# Designing a minibinder for plant IF-1

The target was translation initiation factor IF-1 from flowering plants, a small protein that helps start protein synthesis.

Target sequence: MKEQKWSHEGLITESLPNGMFWVRLDNEDLILGYVSGRIRRSFISILPGDRVNFGVSHYDSTRGHIIYRLRNKDSND

Its site spanned strand residues Met20, Leu32, Gly33, Tyr34, Arg63 and Gly64, helical residues Gly37, Arg38 and Arg41, and loop residues Asn18, Ser36, Ser57, Tyr59, Asp60 and Thr62. The binder was a helical chain of 75 residues.

Starting design: SEEEEEARDEAAFFAQVLVMRLPRGRRARALRIMRNIARDPMAARFLRERLRRLAREDPLGRRVRRGFLRVLAAQ

Predicted starting complex, target first:
């Protein structure tokens, strides 16, 4: 499995202006990300505490985009 | 195309990153991002276009655009 190449799982830790977010990956890296036009058009809200699938940019491995939100409704968190 | 749309979205994002300094970015990281983008003709074109618009009314946009053009000239 080559998950490093395309996507990673992460936690949204902070919402920023202009559709940007701080995302903490499972390896503890803190990465700045944006939501794609597809997510914006779907009107899905991304909030601190949400877990997401996150794609890393080819131009800066510390940046990327949120692919989709992972739901954890069965958790007692 | 879908690849072009995504590249355009990413260029807009990196234009913001470079202008807004989020996180408090270091100059070396900004240059590295610019050089990486400069190697991709489609990404470079979209970033140059976005920075041209930002530079019209934003001094930080003018500064970032000037830096990116210098990077392109050095490539």
């Amino acid at each position: 499995m080559k998950e490093q190449k395309w996507s990673h799982e992460g936690l949204i830790t902070e919402s920023l202006p202009n559709g940007m977010f701080w995302v903490r990956l499972d390896n503890e890296d803190l990465i700045l990300g944006y939501v794609s036009g597809r997510i914006r058009r779907s009107f899905i809200s991304i909030l601190p505490g949400d877990r997401v699938n996150f794609g890393v940019s080819h131009y800066d491995s510390t940046r990327g985009h949120i692919i989709y939100r992972l739901r954890n409704k069965d958790s007692n968190d | 195309s879908e690849e072009e749309e995504e590249a355009r979205d990413e260029a807009a994002f990196f234009a913001q990153v470079l202008v807004m300094r989020l996180p408090r970015g270091r100059r070396a990281r900004a240059l590295r991002i610019m050089r990486n983008i400069a190697r991709d003709p489609m990404a470079a074109r979209f970033l140059r276009e976005r920075l041209r618009r930002l530079a019209r009314e934003d001094p930080l946009g003018r500064r970032v655009r000037r830096g990116f053009l210098r990077v392109l000239a050095a490539q």

Every structure and outcome here came from a structural model and remains an unverified prediction. Each step mutated the binder's best design so far and was compared with it.

## 1. Binder positions 14 and 23

Phenylalanine 14 to asparagine, with proline 23 to glutamine, made for a worse predicted binder. Phe14, on the first helix, had rested against the target's Ser57, Tyr59, Asp60 and Arg63, while Pro23 had no steady partner. The variant could not be placed reliably, perhaps because a small amide left the ring's space unfilled.

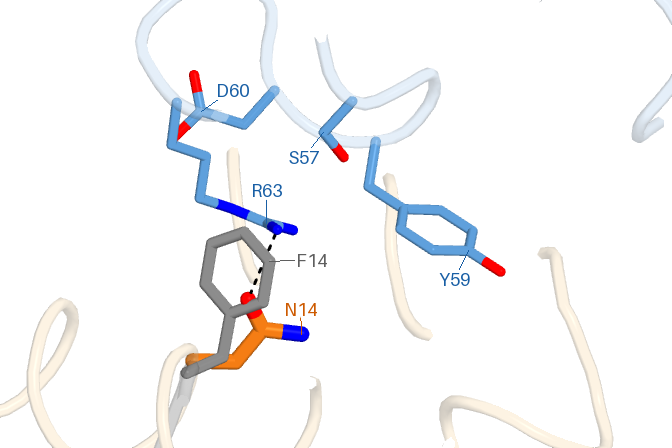
Phenylalanine 14 to asparagine beside target Ser57, Tyr59, Asp60 and Arg63, with the old side chain gray, the new one orange and the target's residues blue. The close-ups each come from a single predicted structure, whose polar contacts are dashed; only those that persist from model to model count as bonds in the text.

## 2. Binder positions 2 and 36

With glutamate 2 to aspartate and asparagine 36 to serine, binding was likely to be comparable. The shorter Asp2 gave up a salt bridge to the target's Arg38. Ser36, on the second helix, still touched target Tyr59 but lost the hydrogen bond to its backbone. Neither bond appeared essential, and the earlier design stayed.

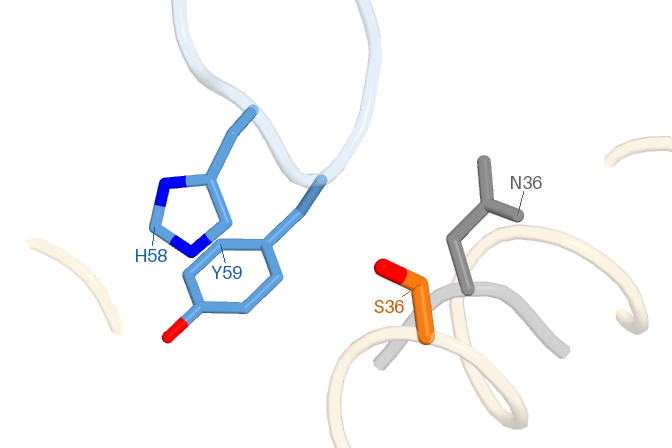
Asparagine 36 to serine beside target His58 and Tyr59.

## 3. Binder positions 13 and 17

With phenylalanine 13 to tyrosine and valine 17 to tryptophan, the modelled association seemed to deteriorate. Phe13 had nestled among the target's Met20, Leu32, Gly33, Tyr34 and Arg63, and Val17 had grazed Leu32 and Arg63. No dependable arrangement emerged. Either the added hydroxyl or the bulky indole might have disturbed this largely nonpolar patch.

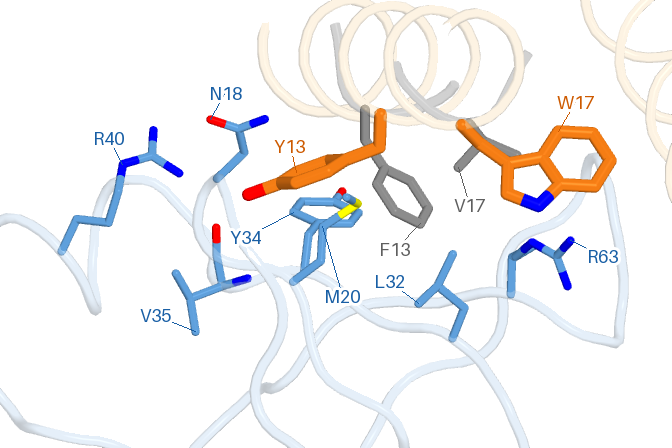
Phenylalanine 13 to tyrosine and valine 17 to tryptophan, laid onto the earlier pose near target Met20, Leu32, Tyr34 and Arg63.

## 4. Binder position 9

Next to the best design so far, the aspartate 9 to threonine variant was predicted to bind less well. Asp9 had formed a salt bridge with the target's Arg40, and without it the binder's position became uncertain. This lone mutation suggested that a carboxylate suited the spot better than a neutral, branched side chain.

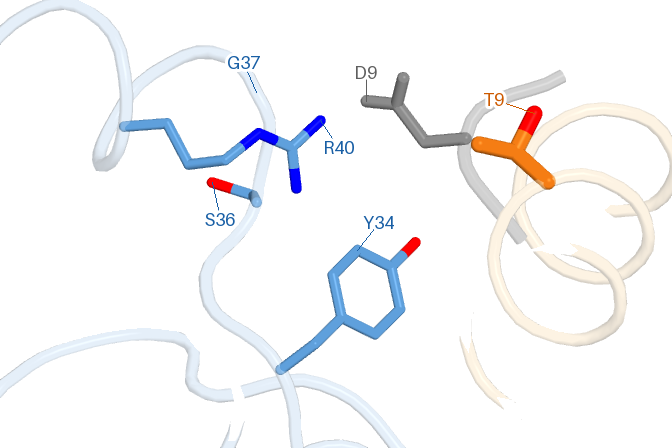
Aspartate 9 to threonine beside target Tyr34, Ser36, Gly37 and Arg40.

## 5. Binder positions 6 and 54

Glutamate 6 to aspartate, with leucine 54 to methionine, made for a better predicted binder. Glu6 had only brushed the target's Tyr34, whereas Asp6 formed a salt bridge with Arg38. Position 54, on the third helix, had no steady target contact either way. The bridge was a plausible explanation, though untested alone, and both mutations were carried forward.

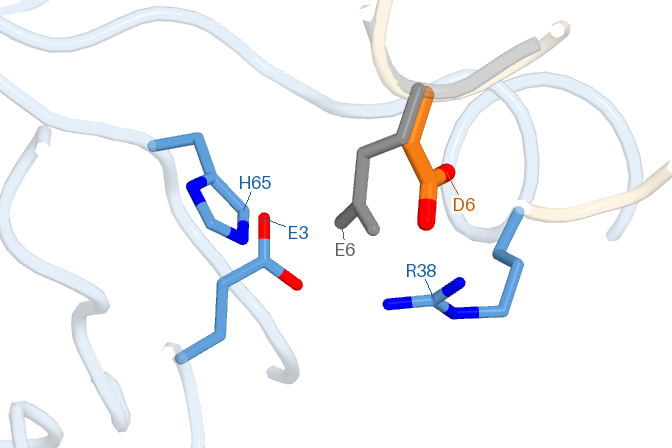
Glutamate 6 to aspartate beside target Glu3, Arg38 and His65.

## 6. Binder positions 13 and 29

With phenylalanine 13 to leucine and arginine 29 to lysine, binding was likely to be far poorer. Arg29 had hydrogen-bonded to the target's Thr62, despite lying near the like-charged Arg63. The model found no convincing complex. Leucine lacked Phe13's flat ring and lysine lacked arginine's broad bonding group, so either could have mattered.

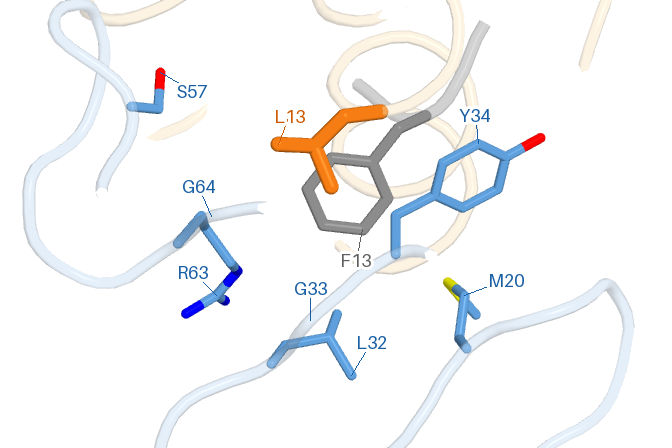
Phenylalanine 13 to leucine among target Met20, Leu32, Gly33, Tyr34 and Arg63.

## 7. Binder positions 10 and 20

With glutamate 10 to aspartate and methionine 20 to leucine, the modelled association seemed to deteriorate sharply. Glu10 had hydrogen-bonded to the target's Ser57 and leaned on Tyr59, while the binder's Met20 just reached the target's own Met20. The variant's placement was unresolved. Aspartate kept the charge but may have lacked the reach.

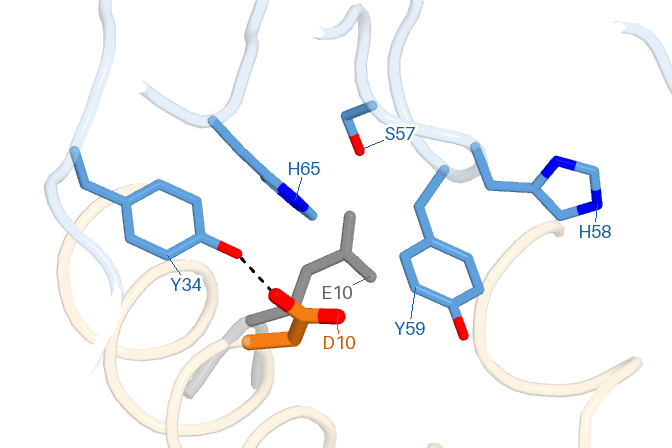
Glutamate 10 to aspartate beside target Tyr34, Ser57 and Tyr59.

## 8. Binder positions 10 and 14

The variant with glutamate 10 to methionine and phenylalanine 14 to tyrosine was predicted to bind far less well. Both original residues had met the target's Ser57 and Tyr59, and no trustworthy pose remained. Methionine offered length without a carboxylate, while tyrosine's hydroxyl may have crowded the loop.

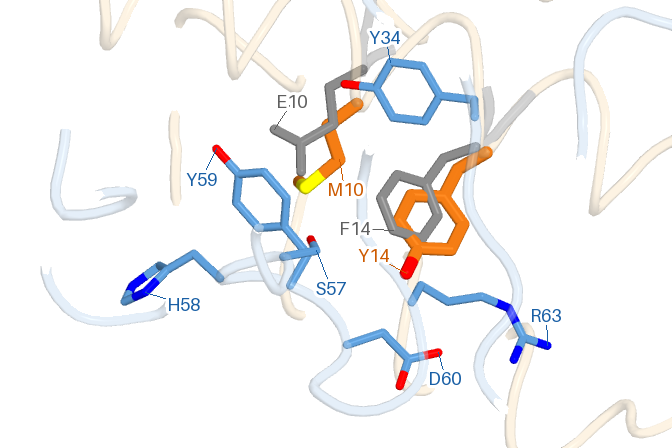
Glutamate 10 to methionine and phenylalanine 14 to tyrosine, laid onto the earlier pose near target Ser57, Tyr59, Asp60 and Arg63.

## 9. Binder positions 13 and 16

Phenylalanine 13 to tyrosine, with glutamine 16 to leucine, made for a much worse predicted binder. Gln16 had hydrogen-bonded to the target's Asn18, which leucine's side chain could not do. As in step 3, a Tyr13 variant had no clear binding position, casting suspicion on the hydroxyl without isolating it.

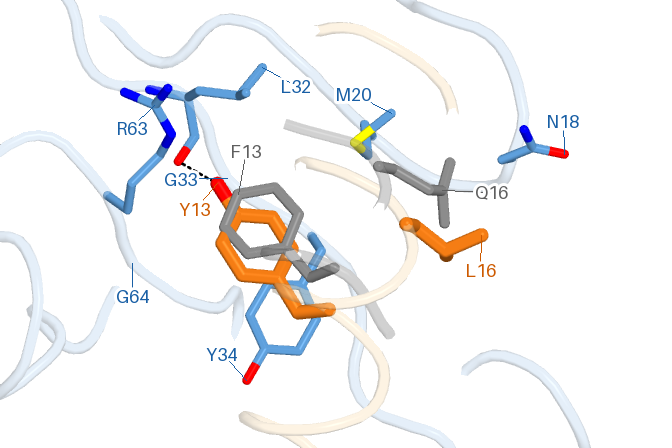
Phenylalanine 13 to tyrosine and glutamine 16 to leucine near target Asn18, Met20, Leu32 and Tyr34.

## 10. Binder positions 5 and 10

With glutamate 5 to aspartate and glutamate 10 to histidine, binding was likely to be poorer. Glu5 had paired with the target's Arg41, and Glu10 with Ser57. The new geometry was uncertain, but shortening one acid and replacing the other with a ring could have disrupted both links.

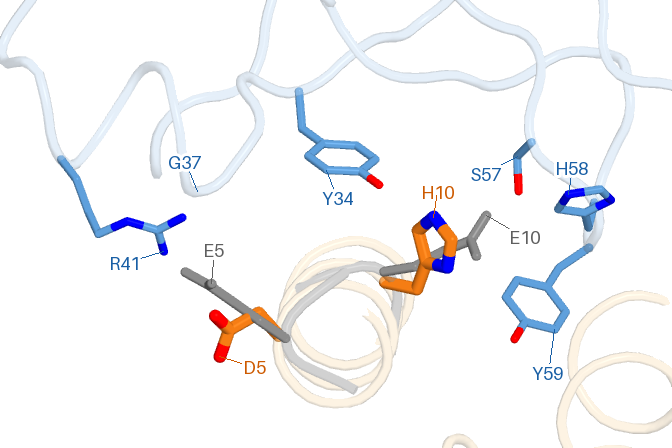
Glutamate 5 to aspartate and glutamate 10 to histidine near target Arg41, Ser57 and Tyr59.

## 11. Binder positions 3 and 10

With glutamate 3 to proline and glutamate 10 to aspartate, the modelled association seemed to deteriorate. Glu3 had only skimmed the target's Met1. The variant could not be positioned with confidence. Asp10, shared with step 7, again looked too short, although proline might also have altered the start of the helix.

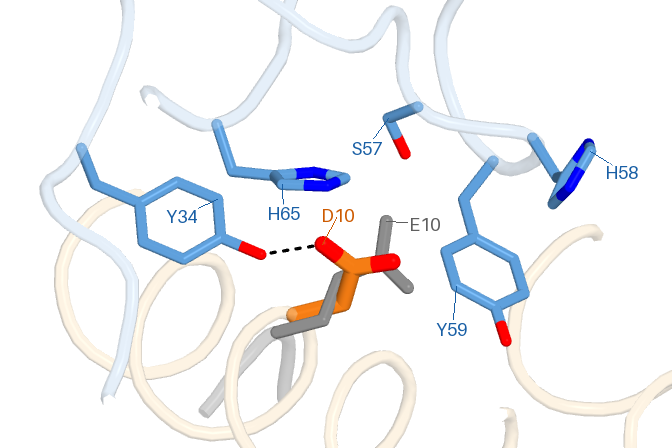
Glutamate 10 to aspartate near target Ser57, His58 and Tyr59.

## 12. Binder position 21

Next to the best design so far, the arginine 21 to glutamate variant was predicted to bind far better. Arg21, on the first helix, had no regular partner. Glu21 formed a salt bridge with the target's Arg63, and the binder's Val17 settled against that arginine too. Reversing the charge probably suited this positive neighbor, and the mutation was kept.

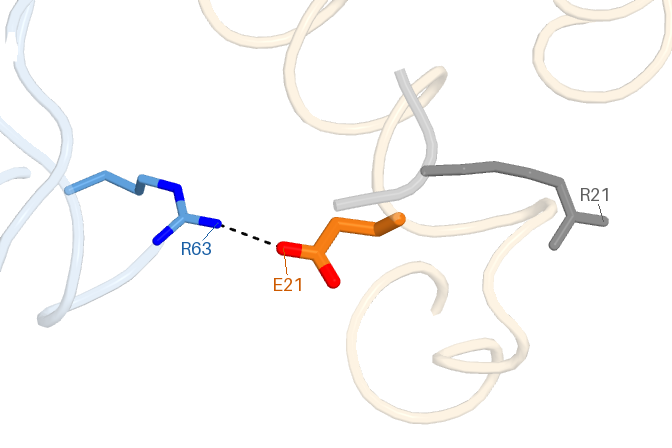
Arginine 21 to glutamate beside target Arg63, with the old binder laid onto the new pose.

## 13. Binder positions 16 and 17

Glutamine 16 to tyrosine, with valine 17 to isoleucine, made for a worse predicted binder. Position 16 touched the target's Met20 before and after, and position 17 likewise stayed against Arg63. The contacts did not explain the decline.

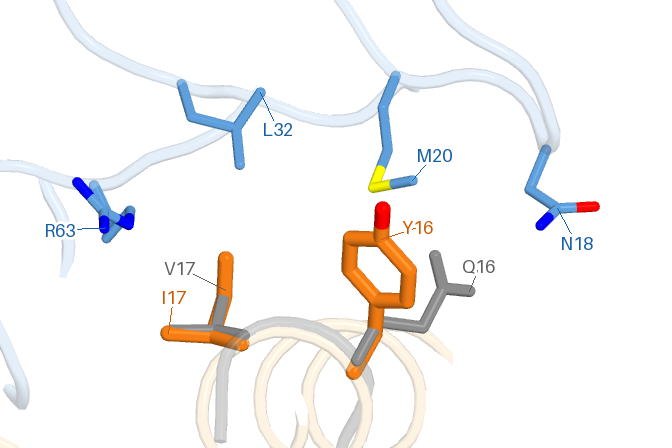
Glutamine 16 to tyrosine and valine 17 to isoleucine near target Asn18, Met20, Leu32 and Arg63.

## 14. Binder positions 5 and 6

With glutamate 5 to proline and aspartate 6 to threonine, binding was likely to be far poorer. Salt bridges to the target's Arg41 and Arg38 vanished, leaving Pro5 against target His65 and Thr6 without a steady partner. The binder's Glu2 also lost Arg38, and its Val17 lost Arg63. Removing the acids probably loosened this end, and proline may have distorted the helix.

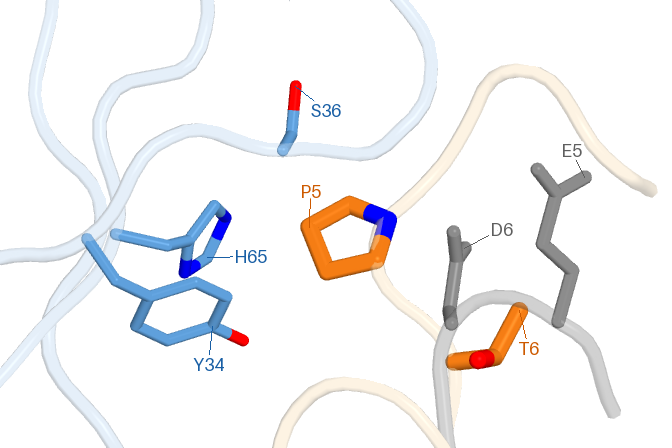
Glutamate 5 to proline and aspartate 6 to threonine near target Tyr34, Ser36 and His65, with the old binder laid onto the new pose.

## 15. Binder positions 13 and 33

With phenylalanine 13 to arginine and isoleucine 33 to arginine, the modelled association seemed to deteriorate greatly. Phe13 had covered the patch around target Leu32, and Ile33, on the second helix, had lain against target Asp60. No credible pose was found. Long, positive side chains probably fitted poorly so near the target's Arg63.

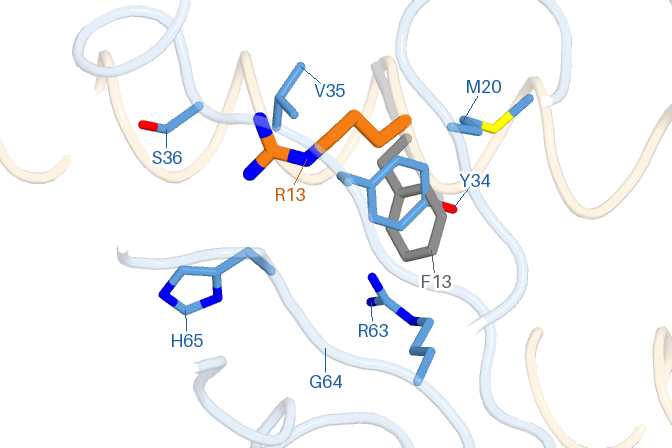
Phenylalanine 13 to arginine near target Met20, Tyr34 and Arg63.

## 16. Binder positions 33 and 43

The variant with isoleucine 33 to valine and alanine 43 to methionine was predicted to bind better. Val33 retained the contact with the target's Asp60, and Met43, on the third helix, retained that with Tyr59, perhaps covering the ring more fully. The binder's Gln16 regained its hydrogen bond to target Asn18, while Glu2 lost its bridge to Arg38 and Val17 left Arg63. Neither mutation could be credited alone, and both were kept.

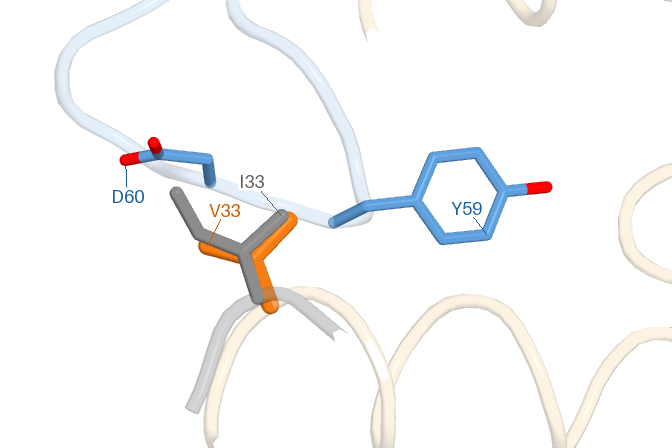
Isoleucine 33 to valine beside target Tyr59 and Asp60.

## 17. Binder position 10

Glutamate 10 to tyrosine made for a much worse predicted binder. Glu10 had lain against the target's Tyr34 and Tyr59 and hydrogen-bonded to Ser57. Tyr10 touched Tyr34, Ser57, Gly64 and His65 and hydrogen-bonded to His65, while the binder's Asp9 gained contact with Tyr34. These additions apparently could not replace the Ser57 bond and Tyr59 contact.

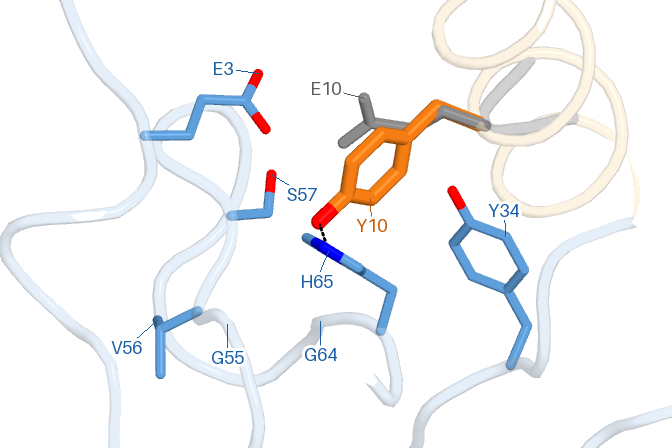
Glutamate 10 to tyrosine beside target Tyr34, Ser57, Gly64 and His65.

## What the target wanted

The best design came from step 16 and carried Asp6, Glu21, Val33, Met43 and Met54. It was predicted to bind far better than the start, with a confidently modelled interface.

Final design: SEEEEDARDEAAFFAQVLVMELPRGRRARALRVMRNIARDPMMARFLRERLRRMAREDPLGRRVRRGFLRVLAAQ

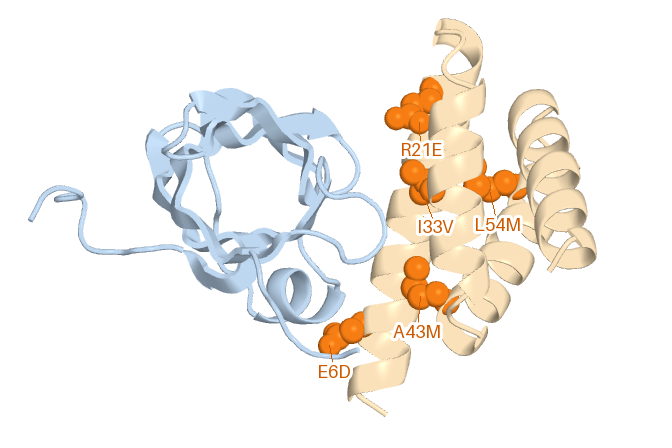
The final complex, with the target pale blue, the binder pale orange and the side chains that differ from the start as orange spheres.

The predictions favored a first helix with phenylalanines at its center: Phe13 on the target's Met20, Leu32 and Tyr34, and Phe14 along the Ser57 to Arg63 stretch. Every variant replacing either fared worse, though always with a second mutation. Glu10 seemed to need both its length and its carboxylate to engage target Ser57 and Tyr59.

Around this core, the model favored acids, with Glu5, Asp6 and Glu21 facing the target's Arg41, Arg38 and Arg63. Asp9 also looked worth keeping, although it ended up against target Ser36 and the Gly37 backbone rather than Arg40. The binder's Gln16 and Arg29 supplied polar links to target Asn18, Asp60 and Thr62. Its Val33 rested on Asp60, while Asn36, Ile37, Asp40 and Met43 surrounded Tyr59.

The predictions argued against stripping acids from the interface of the first helix, adding positive charge near the target's Arg63, or treating similar side chains as interchangeable at binder positions 10, 13 and 14.